# Side-chain changes in a minibinder against a DUF4375 domain-containing protein

Target, a DUF4375 domain-containing protein from Rhodospirillales (possibly a single domain of it): MSLNAAKAAFDSLKSDFRDGRFPMIGARLCGEAVEWGQRLLDLYRTAGRDELEKVDAMARFWVLRYRGMPESADLTGADGAAGFVMAFTAFPYLDLMMEAWELGEPVEEGADRLRLRALFDGKDEGDVVTAVRSALGWSFDLMGLYRAKARTFENFINVEYGDFDSFVDYYVAEHDLDFNFEQAWRPLIGA

Starting binder, 64 residues: MALRIRRVLSRRARYRGRPYRLDLVFFDQPDLYGFYLYDEDDNLVEIEITDNPDDYLYFRFKFR

Folding the sequences together gives this model.
């Protein structure tokens, strides 16, 4: 039954998150998640402050965190799937969240495409994962989960710190980071 | 009645270069979640029990 096969493939994906097998995770992504991942890589390379202030706080923090450290990551050759994985796994303890998520009942069923409820420890909180079957097996669009965590992150920042800049200042000080704020807001390419 | 732990998910965490263990704890009451933080000697140093699993952001940004 295709539903059981999709659930088994999702369990394998959760194992890859648990074990940090990021290329394996990326190989199983599809759809909006991959497109967003490519956008995130573009933002990391070229976005100035104005553009970064127009995206969600989770994407913005990921860009700043990686640009502002003394050894910026070289992401040449990374694809959209890799971009999504890096940003999504930057959410606090995302690997634990993935272990707690399970696929539930479908909200849409097709031969090669399922929209499935994502249950958190058995509880339906309105999250949906799209599973797509191909000759290579099942792939997943996790954009729905990303959006949910991005909203949570934004609310947390606004409630606890008042604004994004205050949150970043707190984070850098709390972790005693050697962080370059000027460099973090500056594009890597096309400044 | 005491809360009964039904499930525990664990990971290593770091704070200012020091290792910790963070447990996400599920109880037999389905609307409650626990975040138990242990230091490198397995001493329990912080507990949070909440009805919102996203509240562990406090631990994340204190202990990364």
């Amino acid at each position: 039954m295709s539903l059981n096969a999709a659930k088994a493939a999702f369990d394998s994906l959760k194992s890859d998150f648990r074990d940090g097998r990021f290329p394996m995770i990326g190989a199983r992504l599809c759809g909006e998640a991959v497109e967003w991942g490519q956008r995130l890589l573009d933002l990391y390379r070229t976005a100035g402050r104005d553009e970064l202030e127009k995206v969600d706080a989770m994407a913005r923090f990921w860009v700043l965190r990686y640009r502002g450290m003394p050894e910026s990551a070289d992401l040449t050759g990374a694809d959209g799937a890799a971009g999504f994985v890096m940003a999504f796994t930057a959410f606090p303890y995302l690997d634990l969240m993935m272990e707690a998520w399970e696929l539930g009942e479908p909200v849409e069923e097709g031969a090669d495409r399922l929209r499935l409820r994502a249950l958190f420890d058995g509880k339906d909180e309105g999250d949906v994962v799209t599973a797509v079957r191909s000759a290579l097996g099942w792939s997943f669009d996790l954009m729905g989960l990303y959006r949910a965590k991005a909203r949570t992150f934004e609310n947390f920042i606004n409630v606890e710190y008042g604004d994004f800049d205050s949150f970043v200042d707190y984070y850098v000080a709390e972790h005693d980071l050697d962080f370059n704020f000027e460099q973090a807001w500056r594009p890597l390419i096309g400044a | 009645m005491a809360l009964r732990i039904r499930r525990v998910l664990s990971r290593r965490a770091r704070y200012r270069g020091r290792p910790y263990r963070l447990d996400l704890v599920f109880f037999d009451q389905p609307d409650l979640y626990g975040f138990y933080l242990y230091d490198e000697d397995d001493n329990l140093v912080e507990i949070e029990i909440t009805d919102n699993p996203d509240d562990y952001l406090y631990f994340r940004f204190k202990f990364r």

The site was largely helical, with a loop at target Phe91–Tyr93, an aromatic cluster (Phe153, Phe156, Phe167, Tyr171) and charged residues including Asp121 and Glu174. The binder met it with three strands, several loops and a short helix. All structures and changes in binding described here were predicted by computation, not measured.

1. Phe61→Ala changed a residue of the binder's helix that lay against target Pro92 and the aromatic cluster, its backbone hydrogen-bonded to His175. The design ranked worse than the starting binder, which remained the running best. Alanine reached only target Phe156, suggesting that a methyl group was too small to cover this hydrophobic surface.

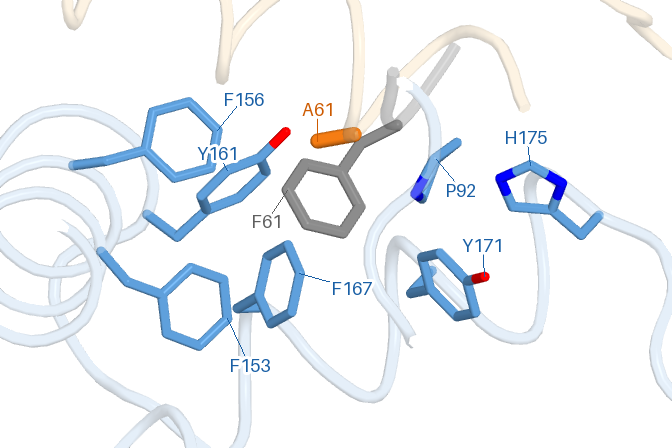
Binder Phe61→Ala with target Pro92, Phe153, Phe156, Phe167 and Tyr171, showing the old side chain in gray, the new in orange and target residues in blue. Only one of the repeated predictions is pictured each time, with dashes for its possible hydrogen bonds; the text follows the consensus of the predictions, so the two can differ.

2. Tyr58→Asp replaced a binder helix residue that rested on target Phe156 and Glu160 and hydrogen-bonded to the latter. This design was predicted to bind far more tightly and became the running best. Aspartate retained only the Phe156 contact. Elsewhere, binder Phe35 met target Tyr93, binder Arg60 hydrogen-bonded to the target Pro92 backbone, and binder Lys62 reached target Glu174, although binder Asp54 lost its hydrogen bond to target Thr152. Removing the bulky ring may have let the helix settle more favorably.

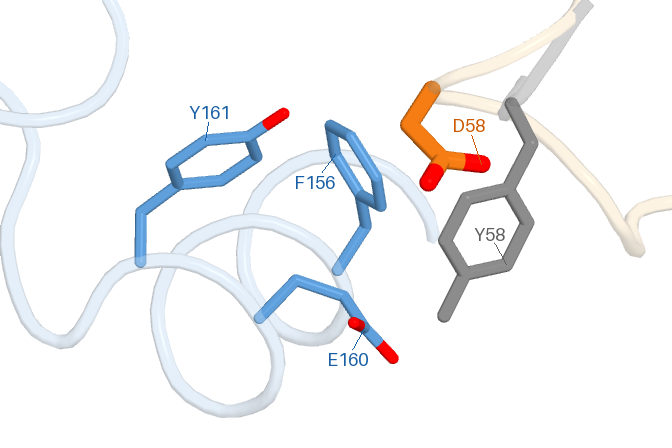
Binder Tyr58→Asp with target Phe156, Glu160 and Tyr161.

3. Arg60→Glu reversed the charge of a binder helix residue that contacted target Pro92 and Tyr93 and hydrogen-bonded to the Pro92 backbone. The design ranked far worse and was dropped. Glutamate still touched both residues but bonded to the Tyr93 backbone instead. Binder Phe35 and Asp58 lost contact with target Tyr93 and Phe156, respectively, and the salt bridge from binder Asp54 to target Lys149 disappeared. A carboxylate cannot donate a hydrogen bond to a backbone carbonyl, which may have unsettled this region.

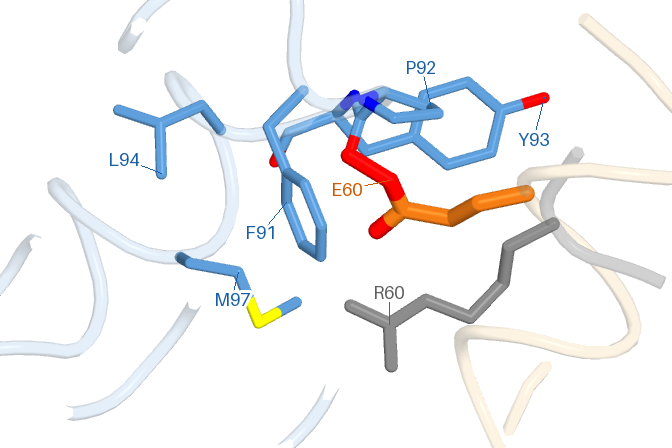
Binder Arg60→Glu beside target Phe91, Pro92 and Tyr93.

4. Arg6→Lys, in the binder's first strand, altered a salt-bridge partner of target Asp121. The result was expected to be a weaker binder, so arginine stayed. Lysine preserved the bridge, but neighboring binder Arg7 switched its own from target Asp121 to Glu99, and binder Phe26 met target Ala100. Charge alone seemed insufficient, perhaps because arginine's broader head group better supported the arrangement around Asp121.

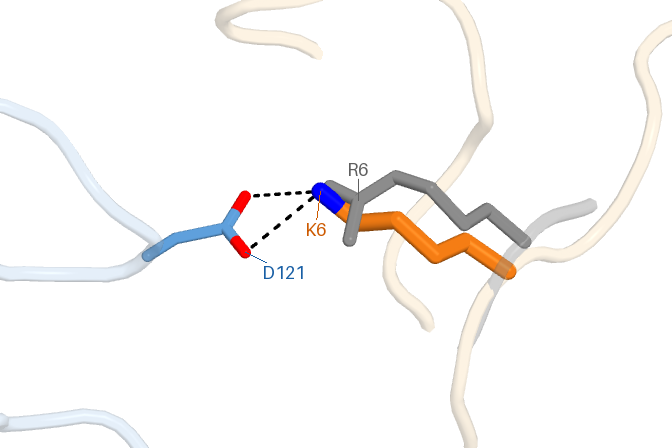
Binder Arg6→Lys with target Asp121.

5. Arg16→Lys changed a binder loop residue that hydrogen-bonded to the backbone of target Ala173 and Glu174. Predicted binding was about the same, and the running best stood. Lysine formed a salt bridge with target Asp176 instead, while binder Asp54 regained its hydrogen bond to target Thr152. The gains and losses probably balanced.

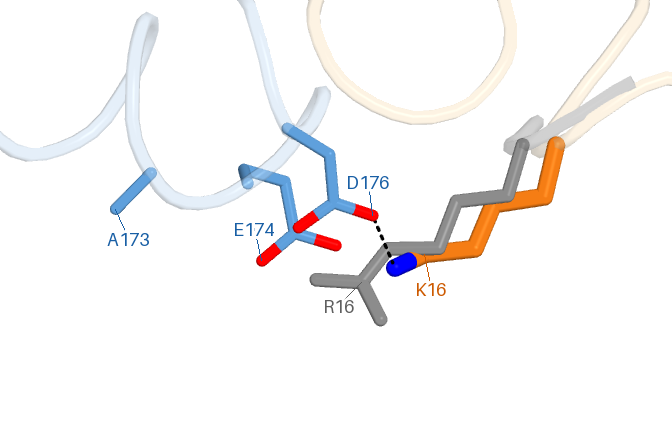
Binder Arg16→Lys near target Ala173, Glu174 and Asp176.

6. Leu9→Ile moved the branch point of a side chain in the binder's first strand that lay against target Glu99 and Ala100. The design was predicted to bind far more weakly and was discarded. Isoleucine kept both contacts and added target Leu96. Binder Arg7 and Phe26 also gained contacts, while binder Arg11 no longer packed against target Asp95. These differences did not explain so large a loss, though branching next to the backbone may have fitted poorly.

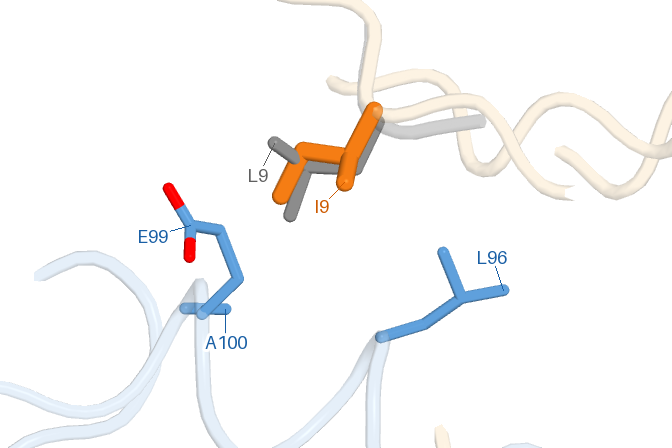
Binder Leu9→Ile with target Leu96, Glu99 and Ala100.

7. Arg64→Ser shortened the binder's C-terminal residue, which hydrogen-bonded to the backbone of target Thr89 and Ala90 and sat near the like charge of target Arg65. The design ranked about level with the running best and was not adopted. Serine made no lasting contact with the target, so relief of repulsion may have offset the lost hydrogen bonds.

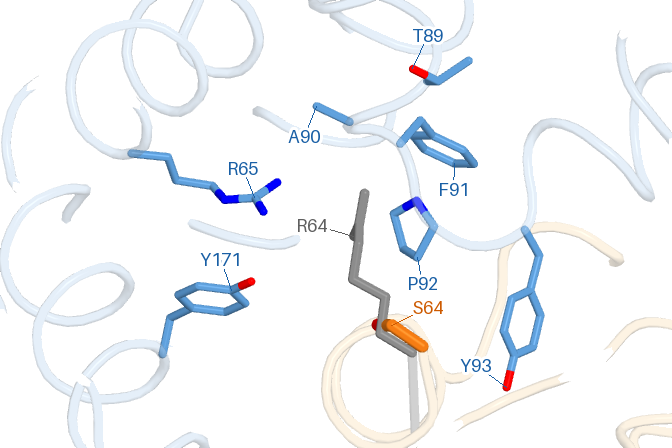
Binder Arg64→Ser with target Arg65, Thr89 and Ala90.

8. Arg60→Ser put a small, neutral residue in the binder's helix, where arginine lay along target Pro92 and Tyr93 and bonded to the Pro92 backbone. A far weaker binder was expected from this change, and arginine was retained. Serine touched both residues without the hydrogen bond. Binder Phe35 again left target Tyr93, and binder Phe61 lost contact with the target's own Phe61. Since neutral and acidic replacements both fared badly, the loss of arginine's reach and donor groups was a likelier cause than negative charge alone.

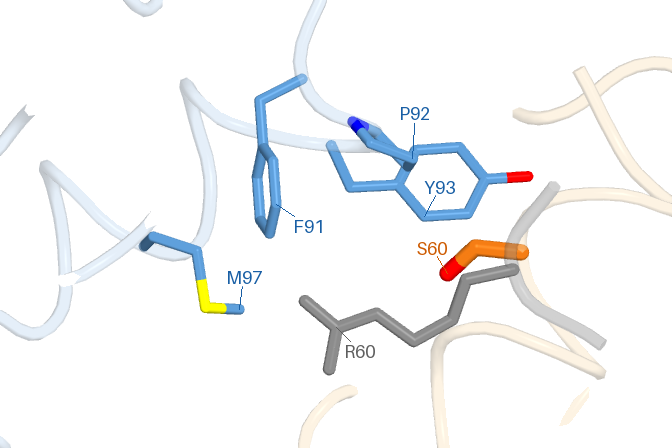
Binder Arg60→Ser beside target Phe91, Pro92, Tyr93 and Met97.

9. Phe61→Val exchanged the ring in the binder's helix that contacted target Phe61, Pro92 and the aromatic cluster for a smaller, branched group. It ranked far worse, leaving the running best unchanged. Valine kept much of the packing but missed target Phe61 and Phe153, and binder Phe35 and Arg60 lost packing against the target loop. As with alanine, reduced bulk probably left the cluster poorly filled, and valine's low helix propensity may have added to the cost.

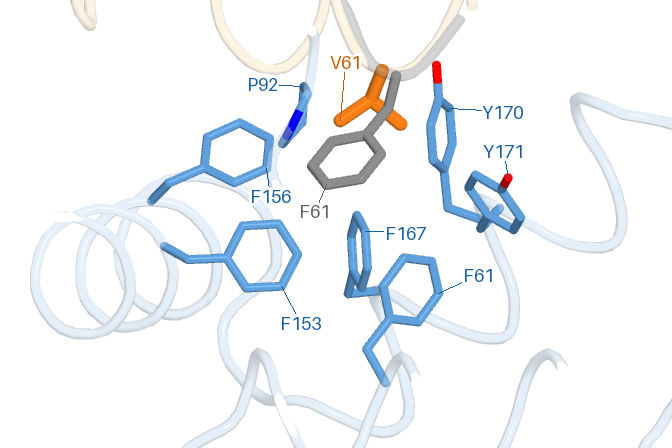
Binder Phe61→Val among target Phe61, Pro92, Phe153, Phe156, Phe167 and Tyr171.

10. Arg16→His replaced the binder loop residue bonded to the backbone of target Ala173 and Glu174. The design was predicted to bind about equally well and was not carried forward. Histidine kept the bond to Glu174 and leaned on target His175, and binder Asp54 again bonded to target Thr152. This position appeared to accept different polar side chains, each finding partners nearby.

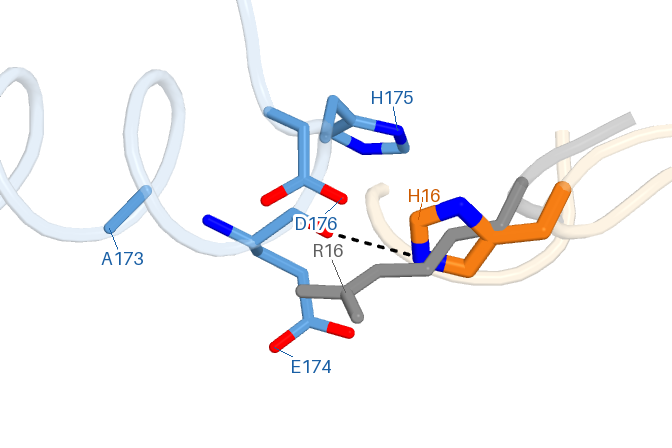
Binder Arg16→His near target Ala173, Glu174, His175 and Asp176.

11. Lys62→Asn removed the charge of a binder helix residue that lay against target Glu174 and formed a salt bridge with it. The design was predicted to bind worse, and lysine stayed. Asparagine had no stable partner, and the binder shifted on the target. Some contacts formed, but others broke, including the hydrogen bond from binder Arg60 to target Pro92. The long, positive lysine probably helped hold the helix in place.

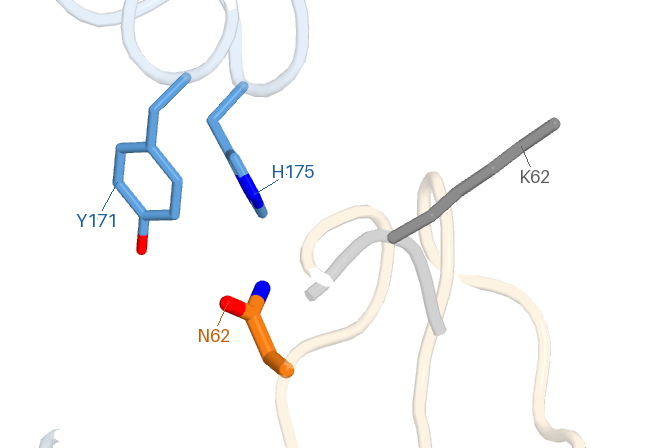
Binder Lys62→Asn with target Tyr171 and His175, the old binder superimposed on the new pose.

12. Leu22→Val shortened a residue in the binder's second strand that touched target Tyr93. The design ranked better and became the running best, now carrying both Asp58 and Val22. Valine kept the Tyr93 contact, and binder Asp54 recovered its hydrogen bond to target Thr152. That bond had also returned in designs with no net gain, so valine's preference for strands or a snugger fit may have mattered more.

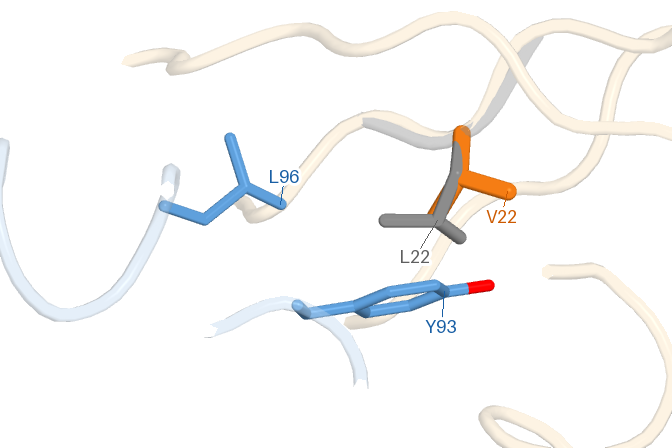
Binder Leu22→Val with target Tyr93 and Leu96.

13. Phe63→Tyr added a hydroxyl to a binder loop residue whose backbone hydrogen-bonded to target Tyr93. The ranking was essentially unchanged, and phenylalanine was kept. Tyrosine made the same bond, presumably because it did not depend on the side chain. Binder Arg60 lost its hydrogen bond to target Pro92 without evident cost, suggesting that this bond was not the whole of arginine's contribution.

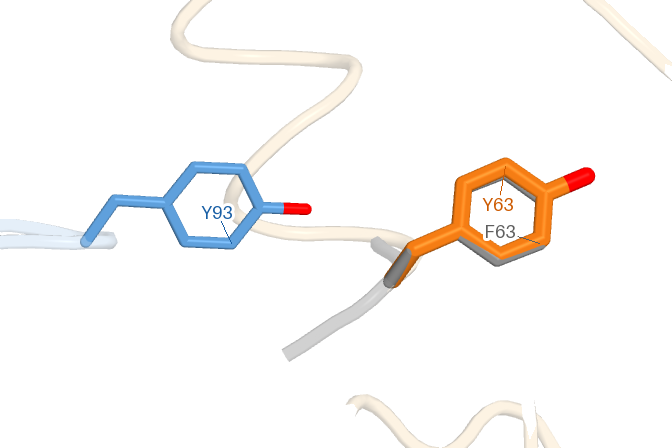
Binder Phe63→Tyr beside target Tyr93.

14. Arg64→Ser was applied to the Val22 binder, in which the terminal arginine sat near target Arg65 without its earlier hydrogen bonds. The design was expected to bind about as strongly as the running best, which it did not replace. Serine again had no steady contact, implying that any repulsion at this end of the chain mattered little.

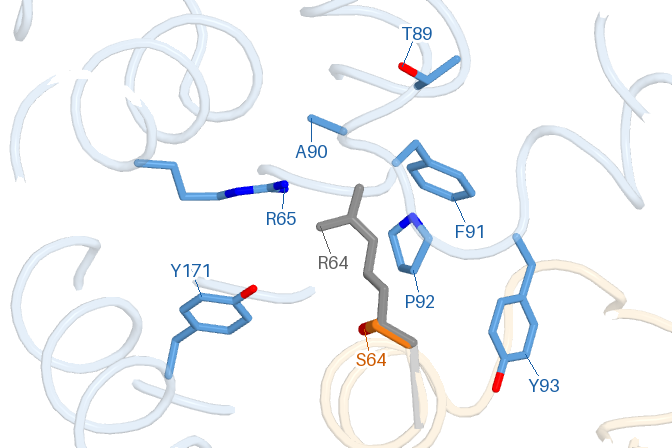
Binder Arg64→Ser near target Arg65, Thr89, Ala90 and Pro92.

15. Asp31→Tyr placed an aromatic ring in a binder loop where aspartate formed a salt bridge with target Lys123. The design ranked about the same and was set aside. Tyrosine lay against Lys123, while binder Phe26 and Arg64 gained contacts with target Ala100 and Pro92, respectively. The added packing plausibly compensated for the lost charge pair.

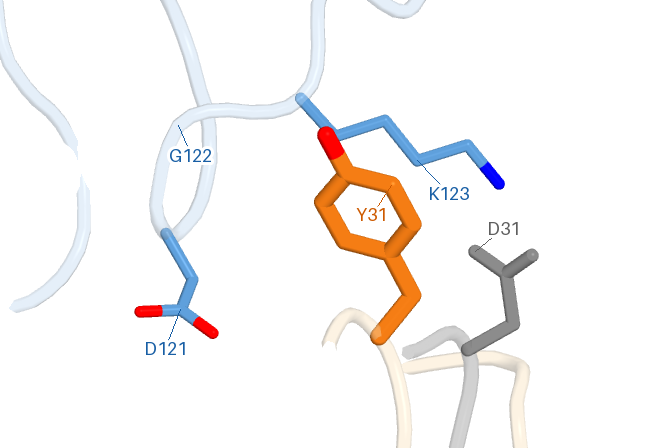
Binder Asp31→Tyr with target Asp121, Gly122 and Lys123.

16. Arg60→Glu was made in the helix of the Val22 binder, where arginine still contacted target Pro92 and Tyr93 and bonded to the Pro92 backbone. The design was predicted to bind far more weakly and was rejected. Glutamate kept the packing but formed no hydrogen bond. No contacts were lost elsewhere this time, which pointed to a local need for arginine's length, charge or hydrogen bonding.

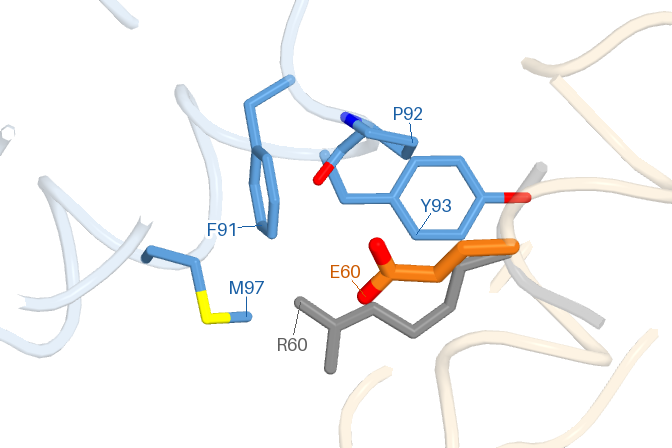
Binder Arg60→Glu with target Phe91, Pro92, Tyr93 and Met97.

The best overall was design 12, Leu22→Val/Tyr58→Asp, which ranked far better than the starting binder and had a confidently predicted interface.

Final sequence: MALRIRRVLSRRARYRGRPYRVDLVFFDQPDLYGFYLYDEDDNLVEIEITDNPDDYLDFRFKFR

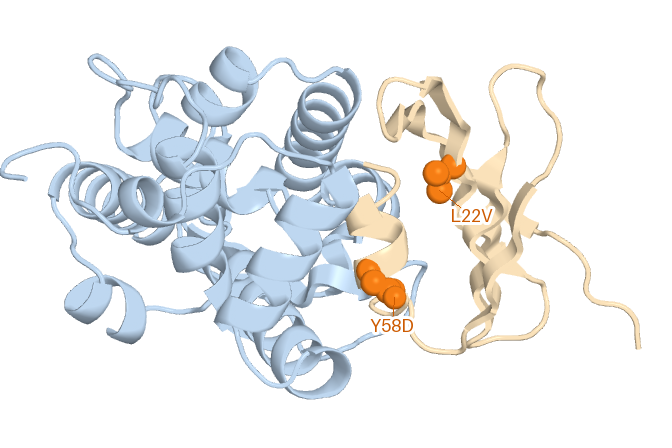
The whole final complex, with the target in pale blue, the binder in pale orange and the side chains changed by Leu22→Val/Tyr58→Asp as orange spheres.

Against this target, the predictions favored a binder helix with a large aromatic residue at position 61 to fill the target's aromatic cluster, arginine at 60 along target Pro92 and Tyr93, and a long, positive side chain at 62 facing target Glu174. In the binder's strands they favored arginine at 6 opposite target Asp121 and leucine at 9 against target Glu99 and Ala100. Binder Leu24, Phe26, Tyr33 and Leu57 supplied further hydrophobic contacts but were not varied. Both gains came from smaller side chains, aspartate at binder position 58 and valine at 22, neither of which added a target contact of its own.

The predictions argued against shrinking binder Phe61, replacing Arg60 with a small or acidic residue, or removing the charge of Lys62. Even the conservative changes Arg6→Lys and especially Leu9→Ile were disfavored. Binder loop positions 16, 31, 63 and 64 tolerated the replacements tried, but offered no predicted gain.